# Shaping an antibody to the DUF2158 protein of Snodgrassella

A tryptophan on a helix was the most distinctive residue of this site on the DUF2158 domain-containing protein from Snodgrassella, with strands and a loop nearby. The binder was an antibody Fv, numbered sequentially along its heavy and light chains. All structures and changes in binding were predicted, and none was measured.

Target: MNYPNGDEIRAGDILGLEGGMTGLVLCSFDSKDYLPEFDYEFWIDTCKTGIMVDTDVAGLIHYSEPNSNFKLLKRKSKNSLNTSVF

Starting antibody: VH: QVQLQESGPGLVKPSETLSLTCTVSGSSLRRFVVHWVRQPPGKGLEGLGVIWANGRTDYNSALMSRVTISKDNSKSQVSLKMSSLTAADTAVYYCARFIGPLGMDVWGQGTTVTVSS VL: DIQMTQSPSSLSASLGDRVTISCSASQGISNYLNWYQQKPDGTVKLLIYYASNLFSGVPSRFSGSGSGTDYTLTISSLQPEDIATYYCQQSNSFPYTFGGGTKLEIK

Folding the sequences together gives this model.
Amino acid sequence: MNYPNGDEIRAGDILGLEGGMTGLVLCSFDSKDYLPEFDYEFWIDTCKTGIMVDTDVAGLIHYSEPNSNFKLLKRKSKNSLNTSVF
Amino acid sequence: QVQLQESGPGLVKPSETLSLTCTVSGSSLRRFVVHWVRQPPGKGLEGLGVIWANGRTDYNSALMSRVTISKDNSKSQVSLKMSSLTAADTAVYYCARFIGPLGMDVWGQGTTVTVSS
Amino acid sequence: DIQMTQSPSSLSASLGDRVTISCSASQGISNYLNWYQQKPDGTVKLLIYYASNLFSGVPSRFSGSGSGTDYTLTISSLQPEDIATYYCQQSNSFPYTFGGGTKLEIK
């Protein structure tokens, strides 16, 4: 899954979303790219494709389709992030 | 496993305030979006409102003057309060976790509330 | 608010039958359409999300289809444990509204 400009969405990205909402990309199922504490094996059977985002307003959101509102705000190293296991 | 369990009084009187609790186990409530949904006898499901992960709330417009949803992350509890009860508020009340676009992937078992004098 | 219209309101079918239930939205919902099963004891479970994705642990005889405003739940071969009421719900925009339900009975 990519940003509107064609760049690949990566685990550890901070996304801008509609309405000023922001979120941390926990996982890209499409590329098997996920944060160390993300329970990929639990979520892959349910979500299959797309990305899982931990948002400040709506909590967890699974996006199975690209969104024109996706905006890369910051890219963080996966090793520098503290995440909850899912 | 994430689990939700509703609790509250089974019987309440008209004009009183209903107070229900949804207890969340198996994960941190901080990341949860929780909906309250009810079902009157013989009728369909009706959304009452939502508390978002950051603590913001949105309510069913028909009920918003009577309904308050709050949460206590330290107790892993979400509360529903509904004032000015009438017989029309008799229903099974559910709490459910919402994950968009998965929908409501975990539901409580429901709690029956009867409003009767 | 987006209105969800479900049909039929009740349905009686024989074991092994193919069953279809329809759900129509008052405006496009971009496949943000979920299906729930409510057993007679009141237990509610997610079956299908995002119009066509089978939730984990749901039998493969359940499937969802549709787009835009019109969506369908299909049970390919009706089993005794499928006695339930089925609800669609849109999750495109708040409030996330439910259809009126379809009560499924076995002859």

Each mutant was made from, and compared with, the current lead, initially the starting antibody.

## 1. Heavy Ala53

Tryptophan in place of heavy Ala53 was predicted to be deleterious. This CDR-H2 alanine had formed a backbone hydrogen bond with target Val57. The mutant could not be placed confidently, perhaps because the indole crowded that close approach.

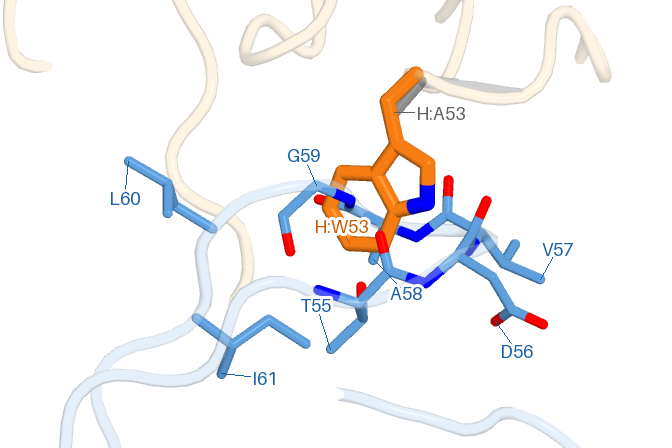
Tryptophan in place of heavy Ala53, overlaid on the earlier pose near target Val57, with the old side chain gray, the new orange and the target blue. These views use one predicted model apiece and draw its polar contacts as dashes; the text counts only contacts that most of the models share.

## 2. Heavy Val33 and Asp105

Isoleucine in place of heavy Val33, with glycine in place of heavy Asp105, gave a predicted loss. The valine in CDR-H1 had rested against target Ala58, and the aspartate in CDR-H3 had grazed target Trp43. No reliable pose emerged, and either substitution could have been responsible.

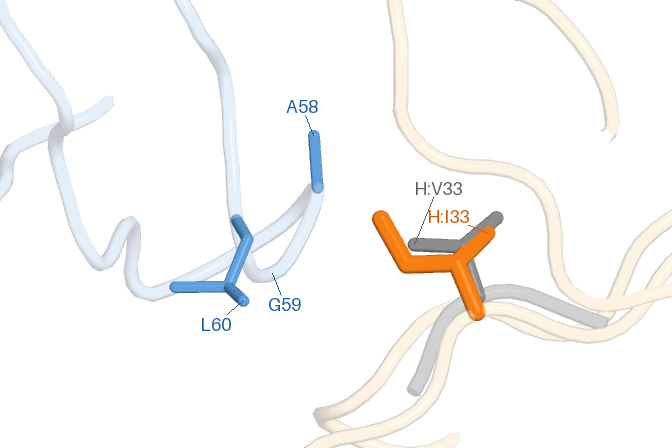
Isoleucine in place of heavy Val33, overlaid on the earlier pose beside target Ala58 to Leu60.

## 3. Heavy Arg31

Phenylalanine in place of heavy Arg31 was predicted to be neutral and was not kept. The ring retained arginine's packing against target Asp54 and Phe86 but gave up the salt bridge to that aspartate. New contact between heavy Leu102 and target Trp43 may have compensated.

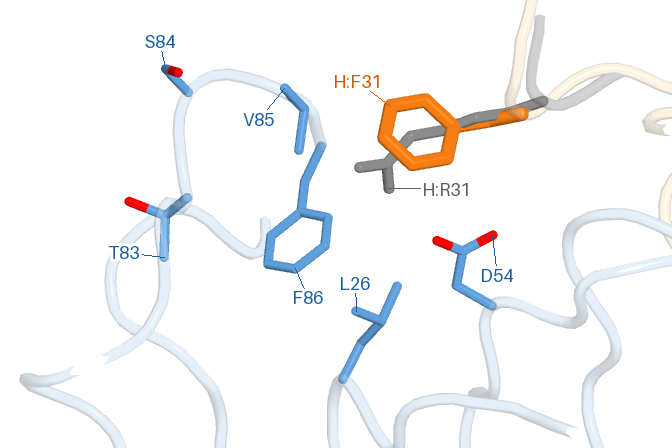
Phenylalanine in place of heavy Arg31, near target Asp54 and Phe86.

## 4. Heavy Leu102

Isoleucine in place of heavy Leu102 was predicted to be beneficial, and this mutant became the current lead. Leucine had only brushed target Trp43, Thr46 and His62, whereas isoleucine packed against Trp43. Branching nearer the backbone probably suited the indole better. Heavy Asn54 also gained a backbone hydrogen bond with target Asp56.

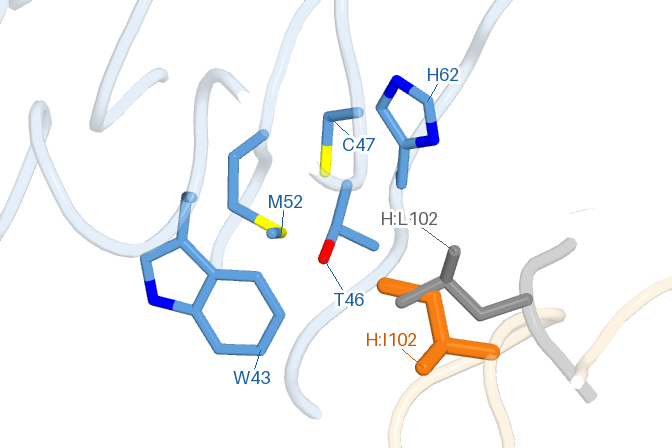
Isoleucine in place of heavy Leu102, among target Trp43, Thr46 and His62.

## 5. Heavy Ala53

With proline in place of heavy Ala53, the antibody was far less likely to bind, by the model. Its pose was uncertain. Proline restricts the backbone and lacks an amide hydrogen, either of which could have upset the pairing with target Val57.

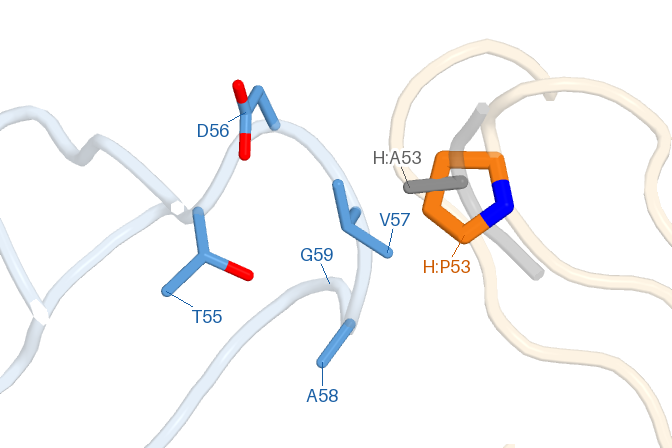
Proline in place of heavy Ala53, beside target Asp56 to Ala58.

## 6. Heavy Ile99

Asparagine in place of heavy Ile99 brought a large predicted loss. The CDR-H3 isoleucine had packed against target Trp43 and Leu60, and the mutant found no convincing pose. A polar amide was presumably a poor partner for these hydrophobic residues.

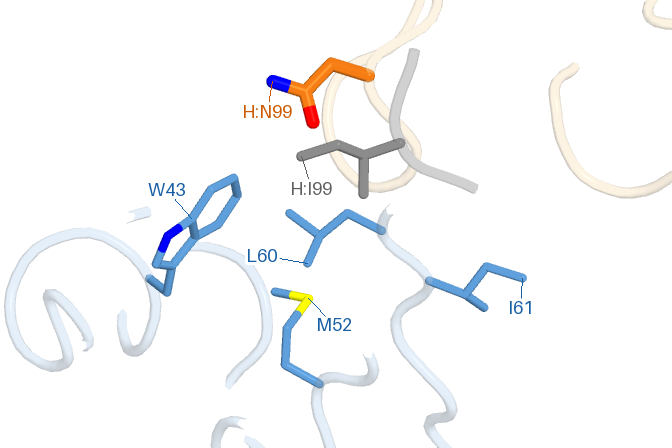
Asparagine in place of heavy Ile99, near target Trp43, Met52 and Leu60.

## 7. Heavy Ala53, Arg97 and Gly100

Three heavy substitutions, leucine in place of Ala53, methionine in place of Arg97 and alanine in place of Gly100, were together predicted to be deleterious. The leucine kept the backbone bond to target Val57 and added packing around it. The alanine preserved backbone bonds to target Leu60 and His62 and reached Ile61, while methionine lost arginine's faint contacts.

Elsewhere, heavy Arg31 lost its salt bridge and heavy Asn54 its bond to target Asp56. Those losses may have outweighed the extra packing, but no single substitution could be blamed.

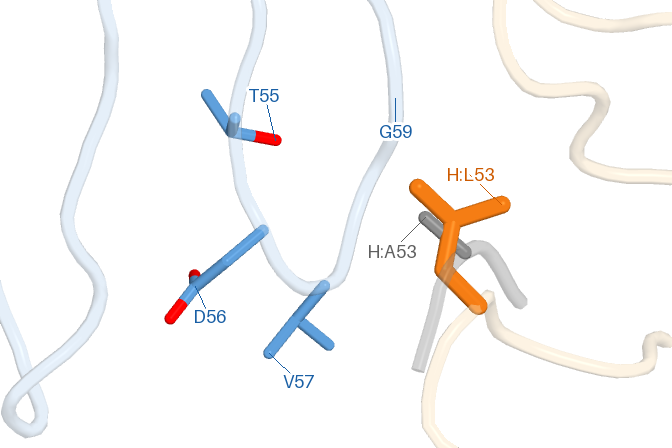
Leucine in place of heavy Ala53, beside target Asp56, Val57 and Gly59.

## 8. Heavy Trp52

Isoleucine in place of heavy Trp52 was predicted to be strongly deleterious. The mutant had no dependable pose, although tryptophan had only skimmed target Val57 and Ala58. Such light contact did not explain the loss; the ring may have supported the shape of CDR-H2.

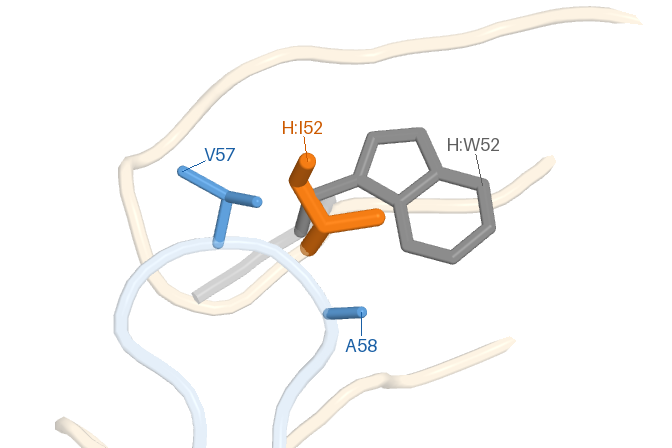
Isoleucine in place of heavy Trp52, near target Val57 and Ala58.

## 9. Light Leu54

Isoleucine in place of light Leu54 left predicted binding essentially unchanged, so leucine stayed. Neither side chain at this CDR-L2 position made lasting contact with the target.

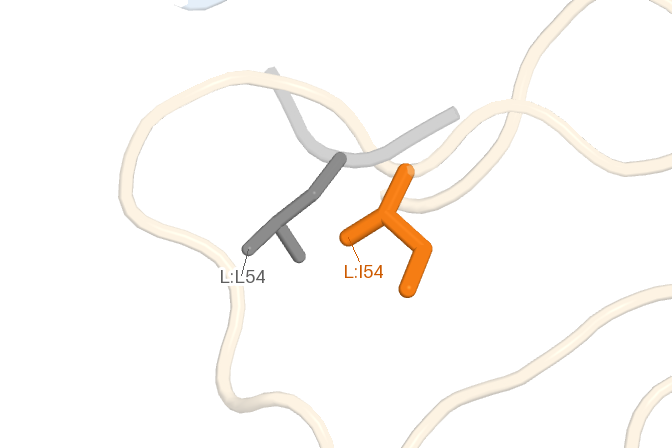
Isoleucine in place of light Leu54, with no target residue near enough to draw.

## 10. Light Phe55

Glutamate in place of light Phe55 made the antibody much less likely to bind, by the model. The ring had lain against Phe42 and Thr46 on the target helix, and the mutant's placement was unresolved. A carboxylate probably could not replace that nonpolar surface.

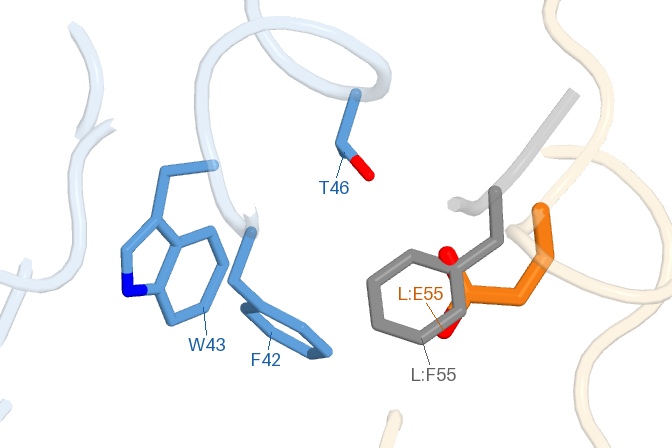
Glutamate in place of light Phe55, facing target Phe42, Trp43 and Thr46.

## 11. Heavy Asn54

Alanine in place of heavy Asn54 produced a predicted loss. Both residues bonded through the backbone to target Asp56 and packed against Val57, so the contacts offered no explanation. Asparagine may have been better suited to the CDR-H2 turn.

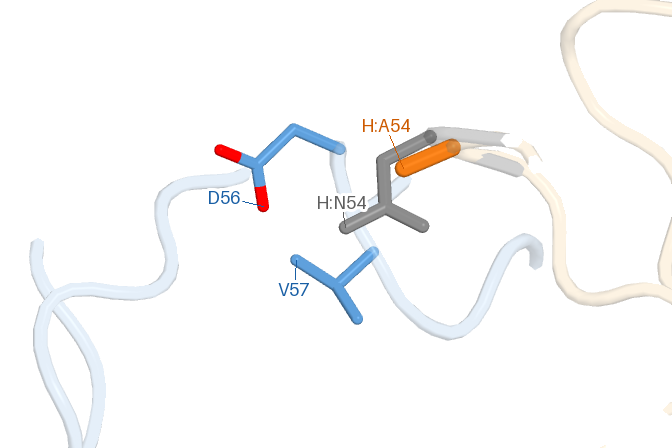
Alanine in place of heavy Asn54, beside target Asp56 and Val57.

## 12. Heavy Ile99

A large loss was predicted for phenylalanine in place of heavy Ile99. Isoleucine's fit against target Trp43 and Leu60 gave way to an uncertain pose. Taken with the asparagine mutant, this suggested that the position required the right shape as well as hydrophobicity.

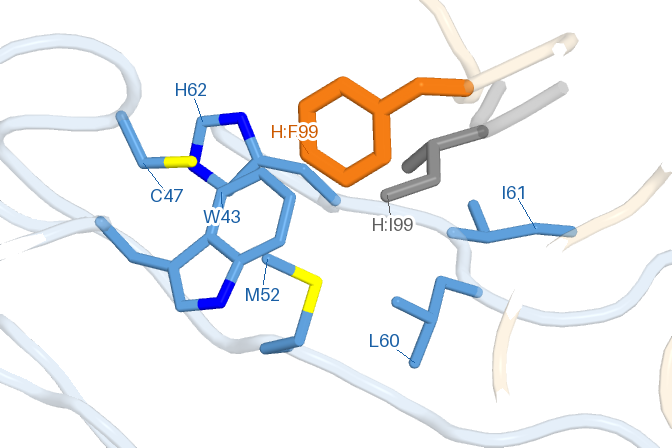
Phenylalanine in place of heavy Ile99, among target Trp43, Met52 and Leu60.

## 13. Heavy Asn54 and Gly100

Aspartate in place of heavy Asn54, with glutamine in place of heavy Gly100, was predicted to be beneficial, and both were carried forward. The aspartate retained asparagine's contacts with target Asp56 and Val57, and the glutamine retained the backbone bonds to target Leu60 and His62. Light Ser56 gained a hydrogen bond to target Asp45. Neither substitution could be credited alone.

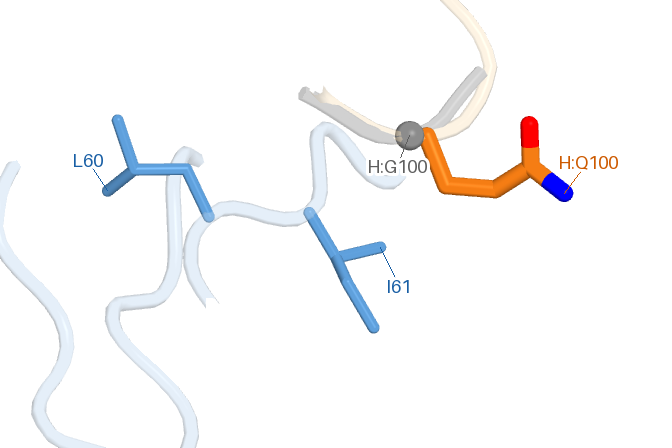
Glutamine in place of heavy Gly100, beside target Leu60 and Ile61.

## 14. Heavy Arg31 and Asp105

Tryptophan in place of heavy Arg31, with tyrosine in place of heavy Asp105, was predicted to be strongly deleterious. Arginine had contacted target Asp54 and Asp56; tryptophan contacted target Asp54 and Leu26. Tyrosine packed against target Phe42 and Trp43, where aspartate had merely grazed Trp43.

However, heavy Val33, Ala53 and Asp54 lost contacts with the target loop from Asp56 to Ala58. The added bulk may have shifted the antibody away from that loop.

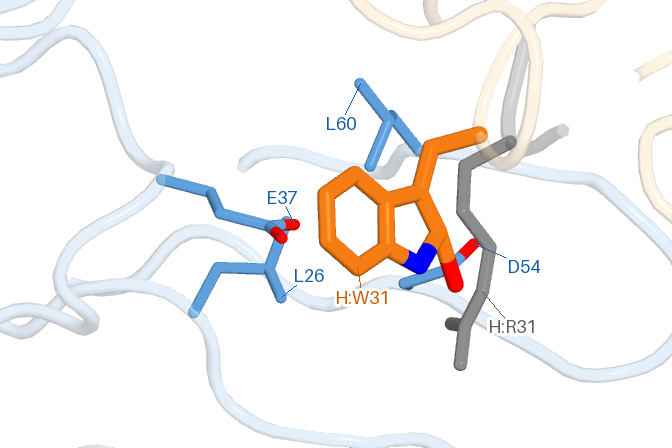
Tryptophan in place of heavy Arg31 near target Leu26 and Asp54, with the earlier antibody overlaid on the new pose.

## 15. Heavy Gln100

Isoleucine in place of heavy Gln100 yielded a predicted gain and the next lead. The backbone bonds to target Leu60 and His62 persisted, and the side chain now packed against Ile61. Isoleucine favors extended backbones, so it plausibly suited pairing with this strand while adding hydrophobic contact.

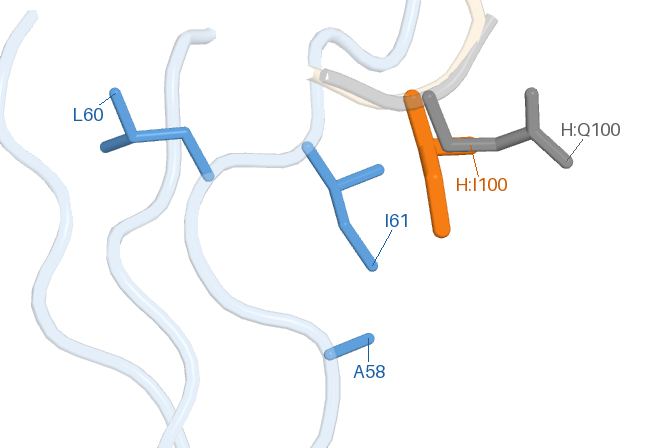
Isoleucine in place of heavy Gln100, near target Leu60 and Ile61.

## 16. Heavy Arg56 and Arg97, light Tyr49

Lysine in place of heavy Arg56, histidine in place of heavy Arg97 and serine in place of light Tyr49 together gave a large predicted gain, and all were kept. Neither residue at heavy 56 held the target, and histidine, like arginine, made only marginal contact. The framework tyrosine had packed against target Thr46 and bonded to its backbone, whereas serine scarcely reached it.

Light Phe55 and Ser56 also lost contacts with Thr46, but heavy Arg31, Trp52 and Ile99 gained packing against target Asp56, Ala58 and Met52, respectively. Smaller side chains may have let the antibody settle differently, though their individual effects were unknown.

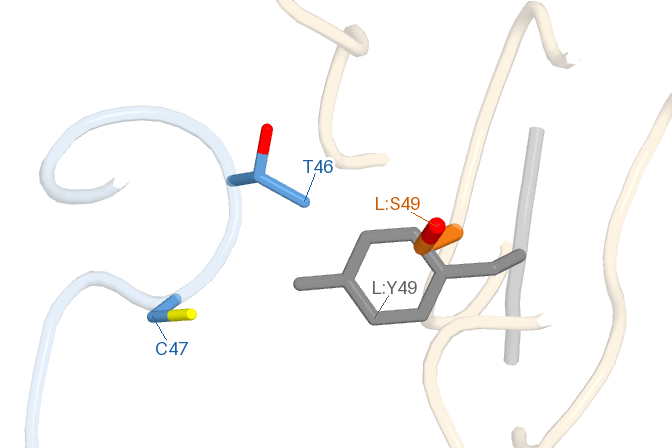
Serine in place of light Tyr49, near target Thr46 and Cys47.

## 17. Heavy Arg31, Val33 and Pro101

A mutant with aspartate in place of heavy Arg31, threonine in place of heavy Val33 and tyrosine in place of heavy Pro101 was less likely to bind, by the model. Arginine's packing against target Asp56 gave way to a carboxylate close to target Asp54. Threonine bonded to the backbone of target Ala58, which valine had packed against, and tyrosine exchanged proline's contact with target His62 for Ile61 and Tyr63.

Heavy Ile99 lost target Met52, and light Tyr50 lost its bond to target His62. Charge repulsion was one plausible cause among several.

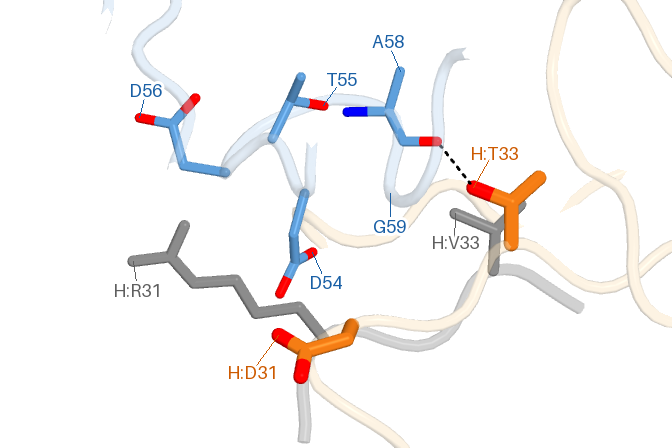
Aspartate in place of heavy Arg31 and threonine in place of heavy Val33, near target Asp54 and Ala58.

## 18. Heavy Ala53 and light Asn53

Serine in place of heavy Ala53, with histidine in place of light Asn53, was predicted to be neutral, and neither was kept. Serine preserved the contacts with target Val57 and added a hydrogen bond to the Gly59 backbone. Histidine reproduced asparagine's contacts with target Thr46 and Lys48. The new bond may have done little more than replace one to water.

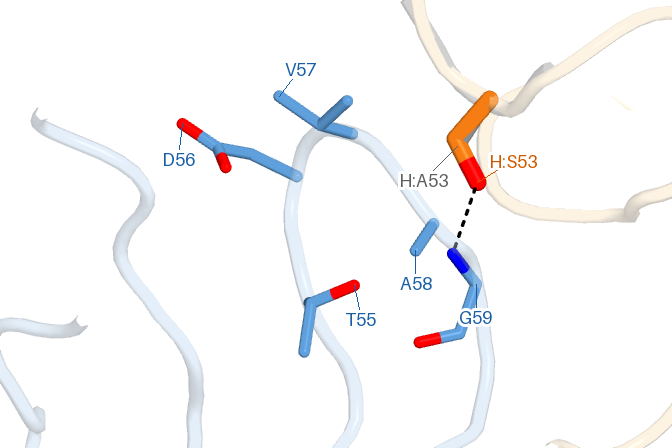
Serine in place of heavy Ala53, beside target Val57 and Gly59.

## What the predictions favored

The best design was mutant 16, which had a confidently modelled interface and was predicted to bind far better than the start. It carried heavy Asp54, Lys56, His97, Ile100 and Ile102, and light Ser49.

Final antibody: VH: QVQLQESGPGLVKPSETLSLTCTVSGSSLRRFVVHWVRQPPGKGLEGLGVIWADGKTDYNSALMSRVTISKDNSKSQVSLKMSSLTAADTAVYYCAHFIIPIGMDVWGQGTTVTVSS VL: DIQMTQSPSSLSASLGDRVTISCSASQGISNYLNWYQQKPDGTVKLLISYASNLFSGVPSRFSGSGSGTDYTLTISSLQPEDIATYYCQQSNSFPYTFGGGTKLEIK

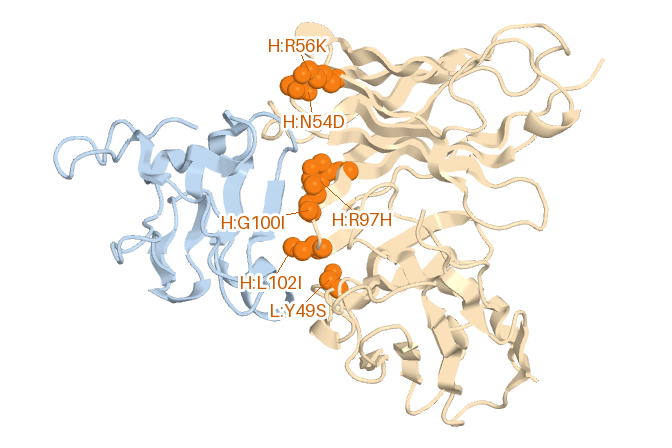
The final complex, with the target pale blue, the antibody pale orange and the substituted side chains as orange spheres.

The predictions favored branched hydrophobic residues in CDR-H3: heavy Ile99 against target Trp43, Met52 and Leu60, heavy Ile102 against Trp43 and His62, and heavy Ile100 covering Ile61 while its backbone paired with the target strand. At the target loop from Asp56 to Ala58, they favored tryptophan at heavy 52, a small residue at 53 and aspartate or asparagine at 54, with the backbone bonds intact. On the target helix, they favored aromatic light Phe55, while serine at light 49 helped or was tolerated as part of a combination.

They disfavored asparagine or phenylalanine at heavy 99, tryptophan or proline at heavy 53, isoleucine at heavy 52 and glutamate at light 55. Less certainly, they argued against a negative charge beside target Asp54, and against added bulk that came at the cost of contacts with the target loop.